Researcher: The site on this fimbrial operon regulator from Enterobacterales poses a chemical problem: its helices present oily side chains among charged and polar ones, and a binder must fit that mixture while displacing water. We begin with a 74-residue minibinder.

Target: MEINNFSLNFEYISERKIFCHSIGYELFLLRQRNSMTGAELGKLLNISQQQISRYERGINKIPIDILFHILNIFDISISDFFEKVSKRVITLKYKIKYDSDNNIPFFENII

Starting binder: SAEADAKLLKQIKEHLKKPPDKEKTKAFIRKLMKERGMAGVFSDKQIDQFADLIVELMKKGMNDYIIKILLYFI

Predicted structure:
């Protein structure tokens, strides 16, 4: 077994999970700020509210065409959105490191 | 796969060495999508929007973030 290959895959998977959760959470906040339910947003996008929930929780990777459609619906610039995502990625990384250093279970503090 | 993502990363880094240019960035995105079996998945408008994002981030010097975005979506 290639130890280096295993280590690279672990770091890569961890980074994708953090990014996926950060995008989803910023979408959740954007929808909540606009007083729109998941069902209402799903109707506008012609997808189920369950799929909206999965995107917002970072369980499913959101297709970029759907993401851009959501940003157009809420009239937010793509640059402003990804700036917020960038800050959340940084915050989440610090939270993960802090919880690990203090033996705090991570998943309850993120999800 | 990790090997496919390593190849994609090399292609992205090569593109980011060039000056920001929207038409060249649109062509780059189309090439990446074709190589990943995604040709025709995005409309011309969606390619345009994606290129606008990438060019804007290039102008801000946010190359590491562009890499993260492209590796995630493509």

Modeller: All structures and binding outcomes here are computed predictions, and none has been measured. Each round is compared with the template, meaning the best design so far.

Researcher: What do the binder swaps F50I in helix 3 and Y72A in helix 4 do together?

Modeller: They give a large predicted loss. In the template, F50 rests against the target's I64 and F68, while Y72 meets its F19, C20, I23 and K61. The variant cannot be placed reliably on the target. Two aromatic rings disappear at once, so neither swap takes the blame alone.

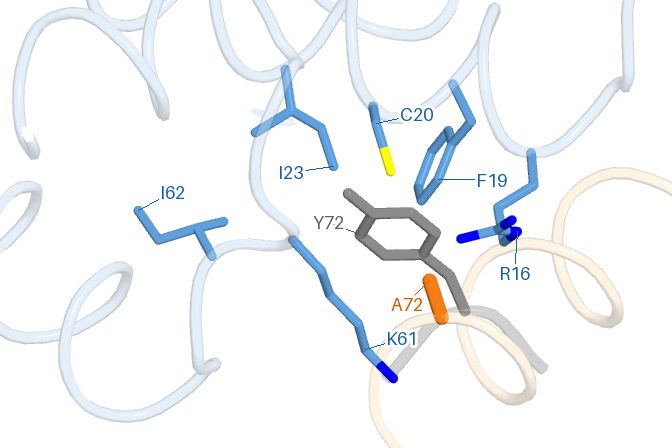
Y72A near target R16, F19, C20, I23, K61 and I62, with the old side chain gray, the new one orange and target residues blue. Dashes in these pictures mark polar contacts in a single prediction; the description keeps to bonds found in a majority of the models.

Researcher: What about L71Q, in helix 4?

Modeller: It comes out ahead in the prediction and becomes the template. Leucine only grazes target R16, and glutamine only grazes target K61. Elsewhere, binder Y65 and Y72 gain hydrogen bonds to the target backbone at S86 and I62, respectively, and binder Q46 reaches target F68. The benefit may therefore be indirect.

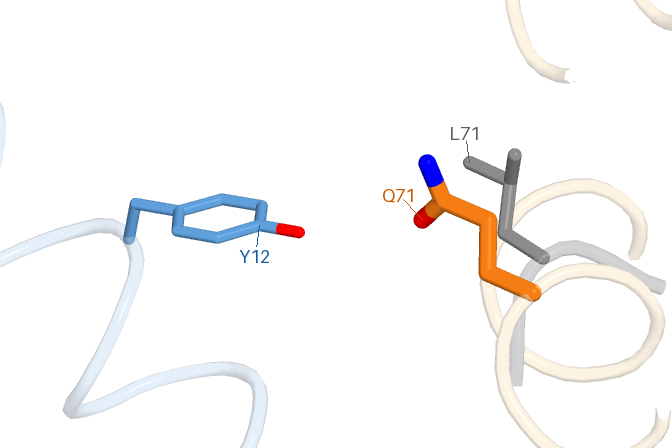
L71Q, shown with target Y12.

Researcher: And L53I in helix 3, paired with Y72I?

Modeller: That variant is predicted to bind much more weakly. L53 ordinarily covers target I78 and F82, and Y72 lies against the patch around target F19. With isoleucines, no dependable binding arrangement emerges. Both replacements are hydrophobic, which suggests that shape matters at one or both positions.

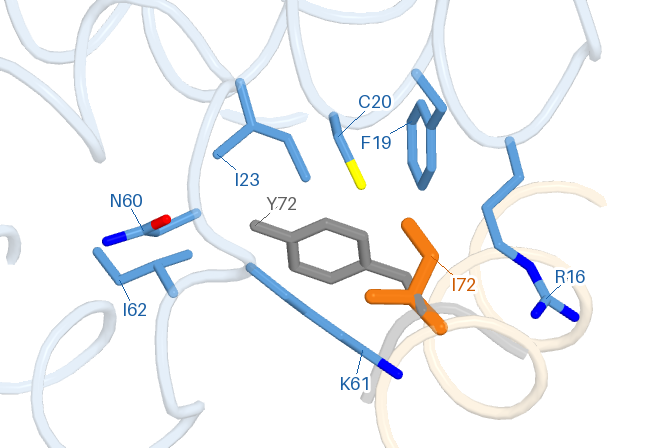
Y72I beside target F19, C20, I23, K61 and I62.

Researcher: How does Y65A, in helix 4, fare?

Modeller: It is a predicted loss. The tyrosine contacts target F19, F82 and S86 and hydrogen-bonds to the backbone of the latter two. Alanine scarcely reaches S86, and binder Q46 moves from target F68 to D65. A methyl group probably leaves too much of this surface uncovered.

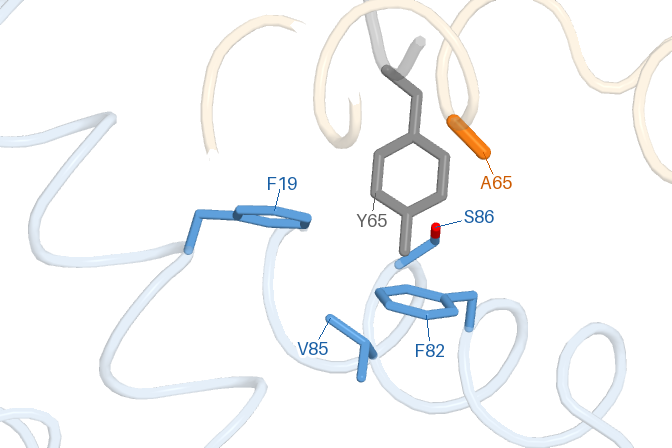
Y65A with target F19, F82, V85 and S86.

Researcher: What happens with Y72S?

Modeller: The design is far less likely to bind, by the model. Tyrosine spans target F19, C20, I23, K61 and I62, whereas the serine variant has no trustworthy placement. Serine retains a hydroxyl, but presumably cannot replace the ring's reach and broad surface.

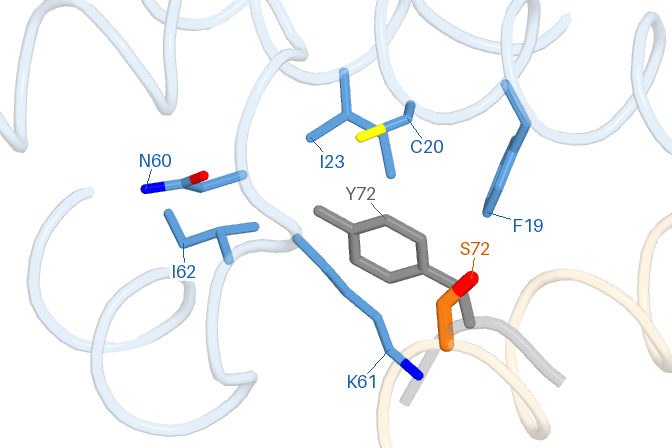
Y72S among target F19, C20, I23, K61 and I62.

Researcher: Suppose Y72F comes with the neighbouring swap F73M.

Modeller: The pair comes out behind in the prediction. F72 keeps tyrosine's packing partners and makes a backbone hydrogen bond to target K61, but loses the bond to target I62. M73 retains target I64, L67 and F82 and adds F68, which binder Q49 leaves for target I78. The cost could lie in the missing hydroxyl, methionine's flexibility, or both.

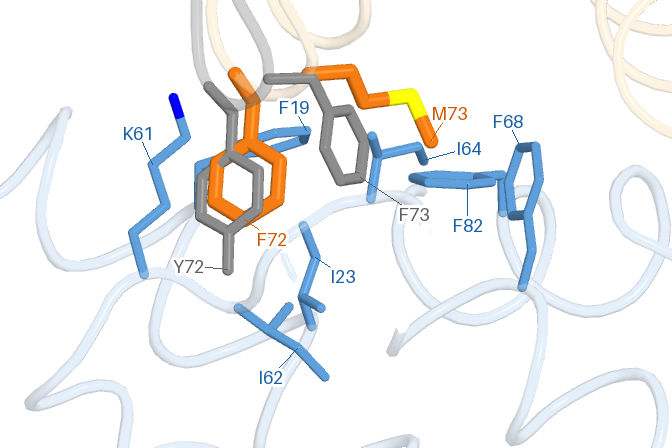
Y72F and F73M with target F19, I23, K61, I62, I64, F68 and F82.

Researcher: What does K68L do in helix 4?

Modeller: The variant is predicted to bind more tightly, so K68L joins L71Q in the template. Lysine forms a salt bridge with target E15 and touches F19, but also sits near the target's positive K93. Leucine lies against E15 and F19 without a charge. Relief from repulsion, along with hydrophobic contact, plausibly outweighs the lost salt bridge.

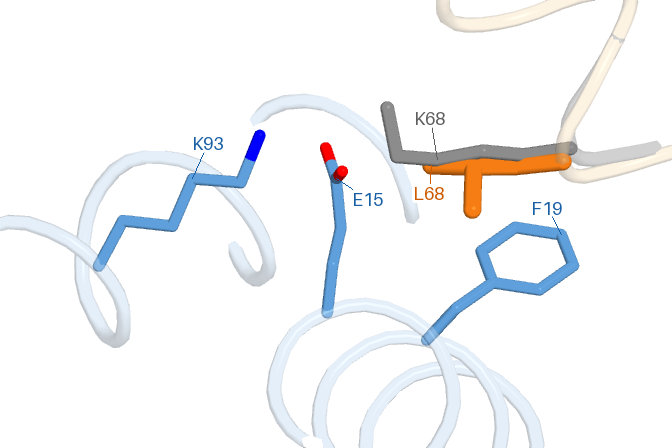
K68L near target E15, F19 and K93.

Researcher: And Y65F?

Modeller: It is predicted to be harmless, with no real gain, so the template keeps tyrosine. Phenylalanine still covers target F19, F82 and S86 and adds V85, while giving up the hydrogen bonds to the backbone. Set beside Y65A, this suggests that the ring matters more than its hydroxyl.

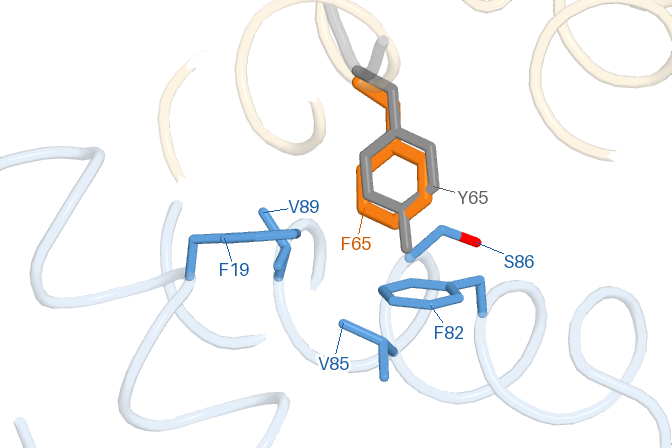
Y65F beside target F19, F82, V85, S86 and V89.

Researcher: How about L53R with the loop swap M62T?

Modeller: Together they are predicted to be very harmful. In the template, L53 sits on target I78 and F82, while M62 just brushes target S86. The variant finds no convincing fit. Pushing a charge against those oily residues is a likely cost, though M62T may contribute.

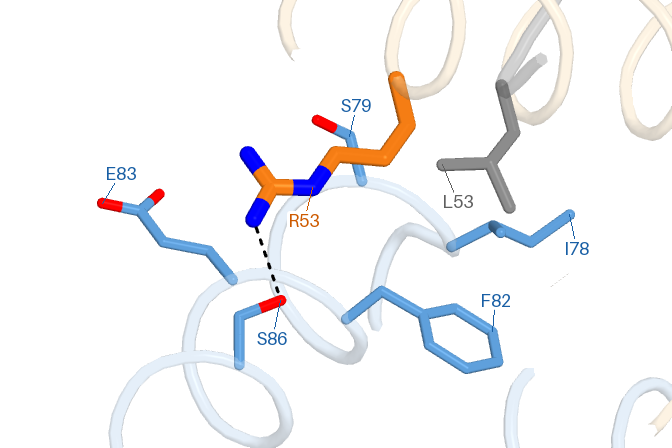
L53R with target I78, S79, F82, E83 and S86.

Researcher: What does Y72A do by itself?

Modeller: It falls far behind in the prediction. Alanine keeps contact with target F19 and a backbone hydrogen bond to K61, but loses the packing against target C20, I23, K61 and I62, plus the bond to I62. Binder F73 picks up target I23, apparently without compensating. Trimming this side chain is thus costly even without F50I.

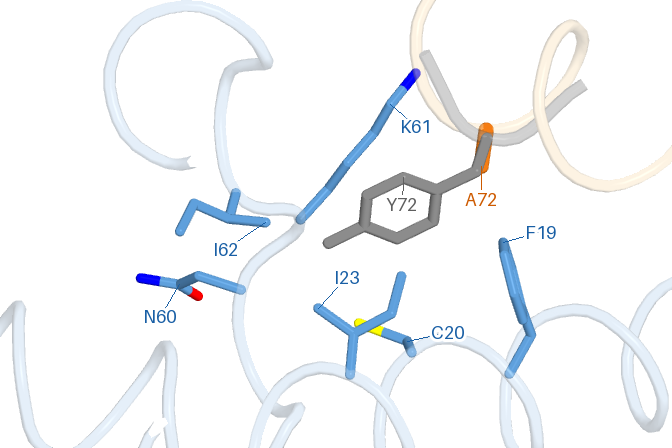
Y72A among target F19, C20, I23, N60, K61 and I62.

Researcher: What comes of F50W and L53I, both in helix 3?

Modeller: A large predicted loss. F50 makes only glancing contact with target F68 and I78 in this template, while L53 nestles against target I78 and F82. The variant's position is too uncertain to assign contacts. Tryptophan adds bulk and isoleucine branches closer to the backbone, and this round cannot separate those effects.

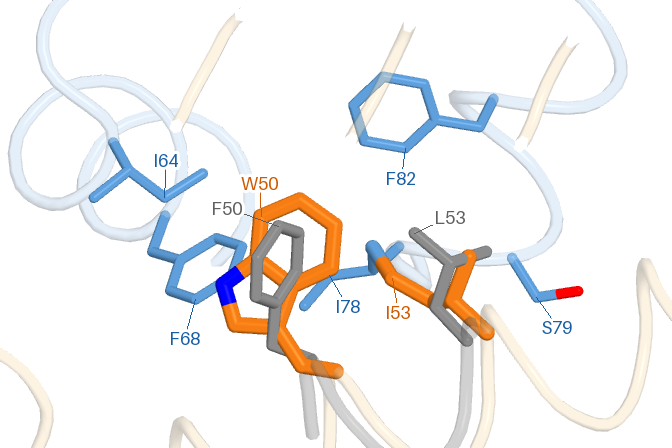
L53I and F50W with target I64, F68, I78, S79 and F82.

Researcher: And Q49Y in helix 3 with F73V?

Modeller: Binding is predicted to be much weaker. Q49 leans on target F68, and F73 reaches target I64, L67 and F82, but no reliable complex is predicted after the swaps. Valine may be too short for that hydrophobic cluster, or the new tyrosine may fit poorly.

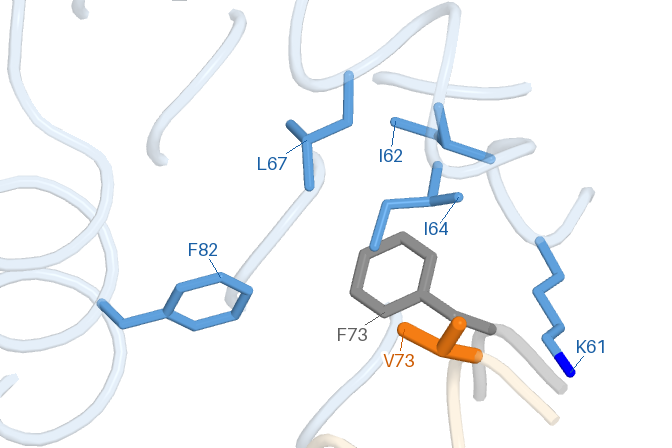
F73V near target K61, I62, I64, L67 and F82.

Researcher: How do I69E and Y72L fare in helix 4?

Modeller: They make binding far less likely, by the model. I69 lies against target F19 and F82, with Y72 on the adjoining patch, and the variant has no credible placement. Burying glutamate against phenylalanines is generally costly, and leucine lacks tyrosine's flat face, so either could be responsible.

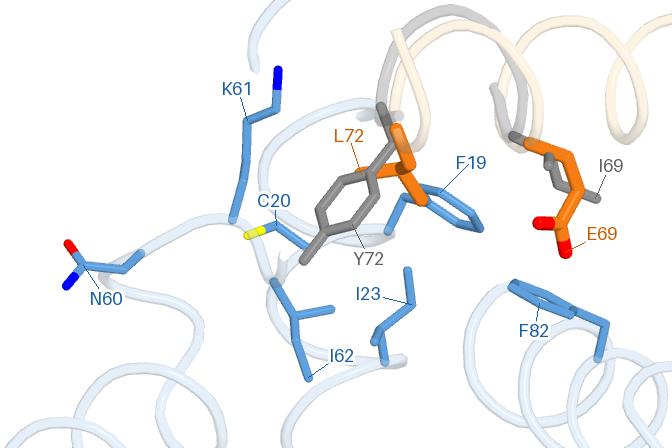
Y72L and I69E laid onto the earlier design's pose, with target F19, C20, I23, K61, I62 and F82.

Researcher: What about I69F alone?

Modeller: It comes out far behind in the prediction. Phenylalanine touches the same target residues as isoleucine, F19 and F82, but the binder shifts. Its Y65 loses contact with both, including the hydrogen bond to F82's backbone. The larger side chain seems to keep its own partners at a neighbour's expense.

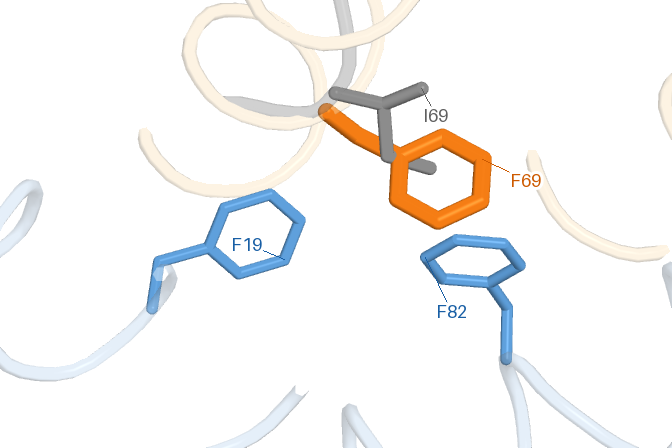
I69F with target F19 and F82.

Researcher: What happens with the loop swap F42L plus Y72H?

Modeller: That is a large predicted gain, and both enter the template. Where F42 touches only target I64, L42 also meets D65 and F68. H72 keeps target F19, C20, I23 and K61, while losing the I62 contact and the hydrogen bonds at this position. Binder Q71 now touches and hydrogen-bonds to target R16, and binder F73 gains target I23. Histidine may supply enough flat surface while leucine improves the loop's fit, but neither can be credited separately.

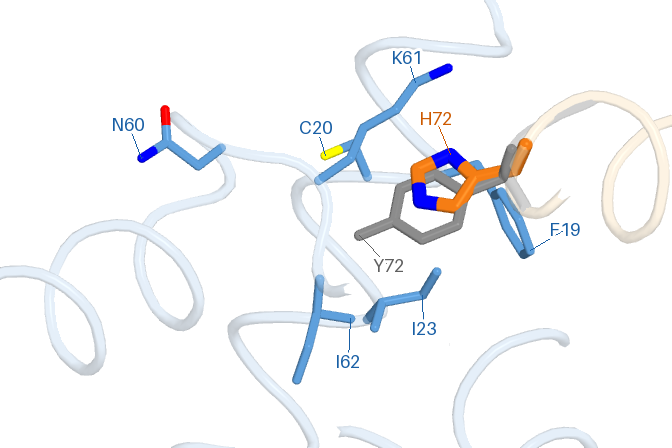
Y72H beside target F19, C20, I23, N60, K61 and I62.

Researcher: And Q49L with Q71W?

Modeller: The prediction is about level, and the template stays. L49 contacts target F68 just as glutamine does. W71 keeps touching target R16 and adds Y12, but gives up the hydrogen bond to R16. Extra packing may offset that lost bond.

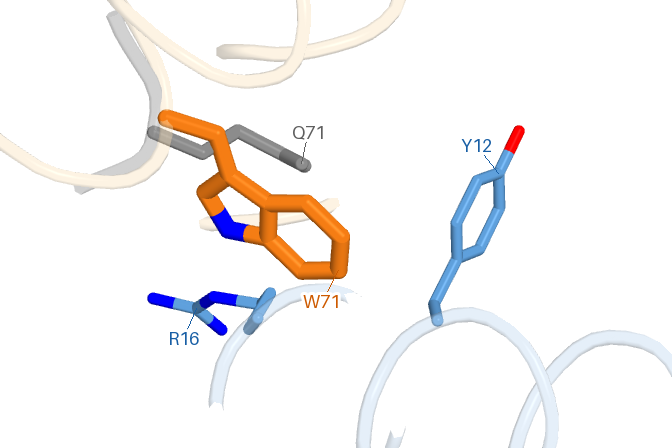
Q71W with target Y12 and R16.

Researcher: What does F50W do on its own?

Modeller: Predicted binding is essentially unchanged, so F50 stays. Phenylalanine skims target F68 and I78, whereas tryptophan settles against target I64. This tolerance points toward L53I as the trouble in their earlier pairing, although the template has changed since.

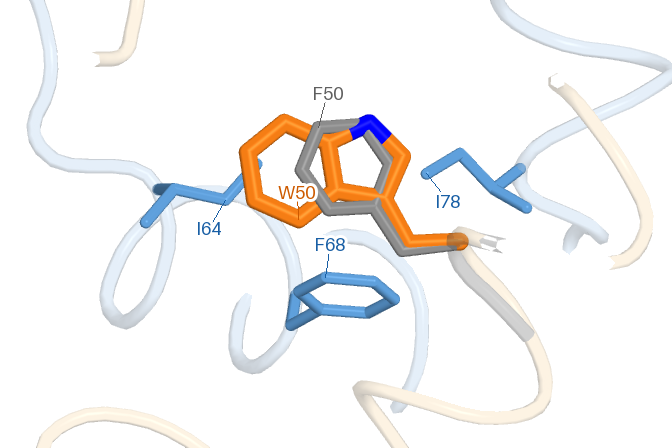
F50W near target I64, F68 and I78.

Researcher: Which design ranks highest overall?

Modeller: The one carrying F42L, K68L, L71Q and Y72H, which is predicted to bind much more tightly than the start.

Its sequence: SAEADAKLLKQIKEHLKKPPDKEKTKAFIRKLMKERGMAGVLSDKQIDQFADLIVELMKKGMNDYIILILQHFI

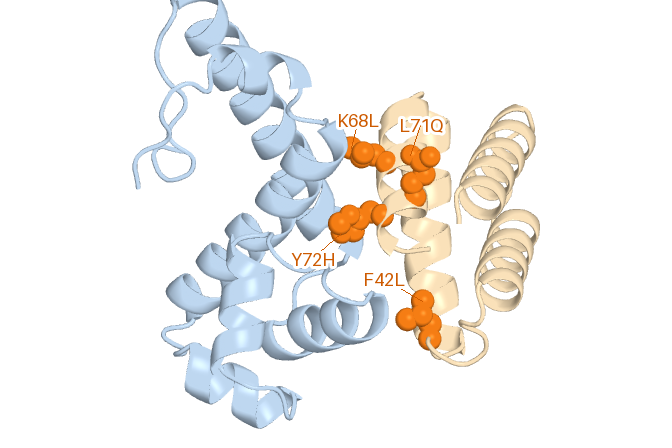
The whole final complex, with the target pale blue, the binder pale orange and side chains that differ from the start as orange spheres.

Researcher: So what does this target want from a binder?

Modeller: The predictions favor a closely fitted, mostly hydrophobic face on helix 4, covering target F19, I23 and F82. Binder position 72 appears to need a flat ring, with histidine in the best design, and 65 accepts tyrosine or phenylalanine. Isoleucine suits 69, leucine beats lysine at 68 near target K93, and glutamine beats leucine at 71. The best design keeps F73, though that position is never varied alone.

Beyond that helix, it sets L53 against target I78 and F82 and L42 against target I64, D65 and F68, while its unvaried E56 hydrogen-bonds to target S79. Binder positions 49 and 50 seem to allow some variation.

The predictions argue against small side chains at binder positions 65 and 72, and against a bulky ring at 69. More tentatively, since the evidence comes from paired swaps, they disfavor charge at 53 or 69, isoleucine at 53, branched aliphatic residues at 72 and valine at 73.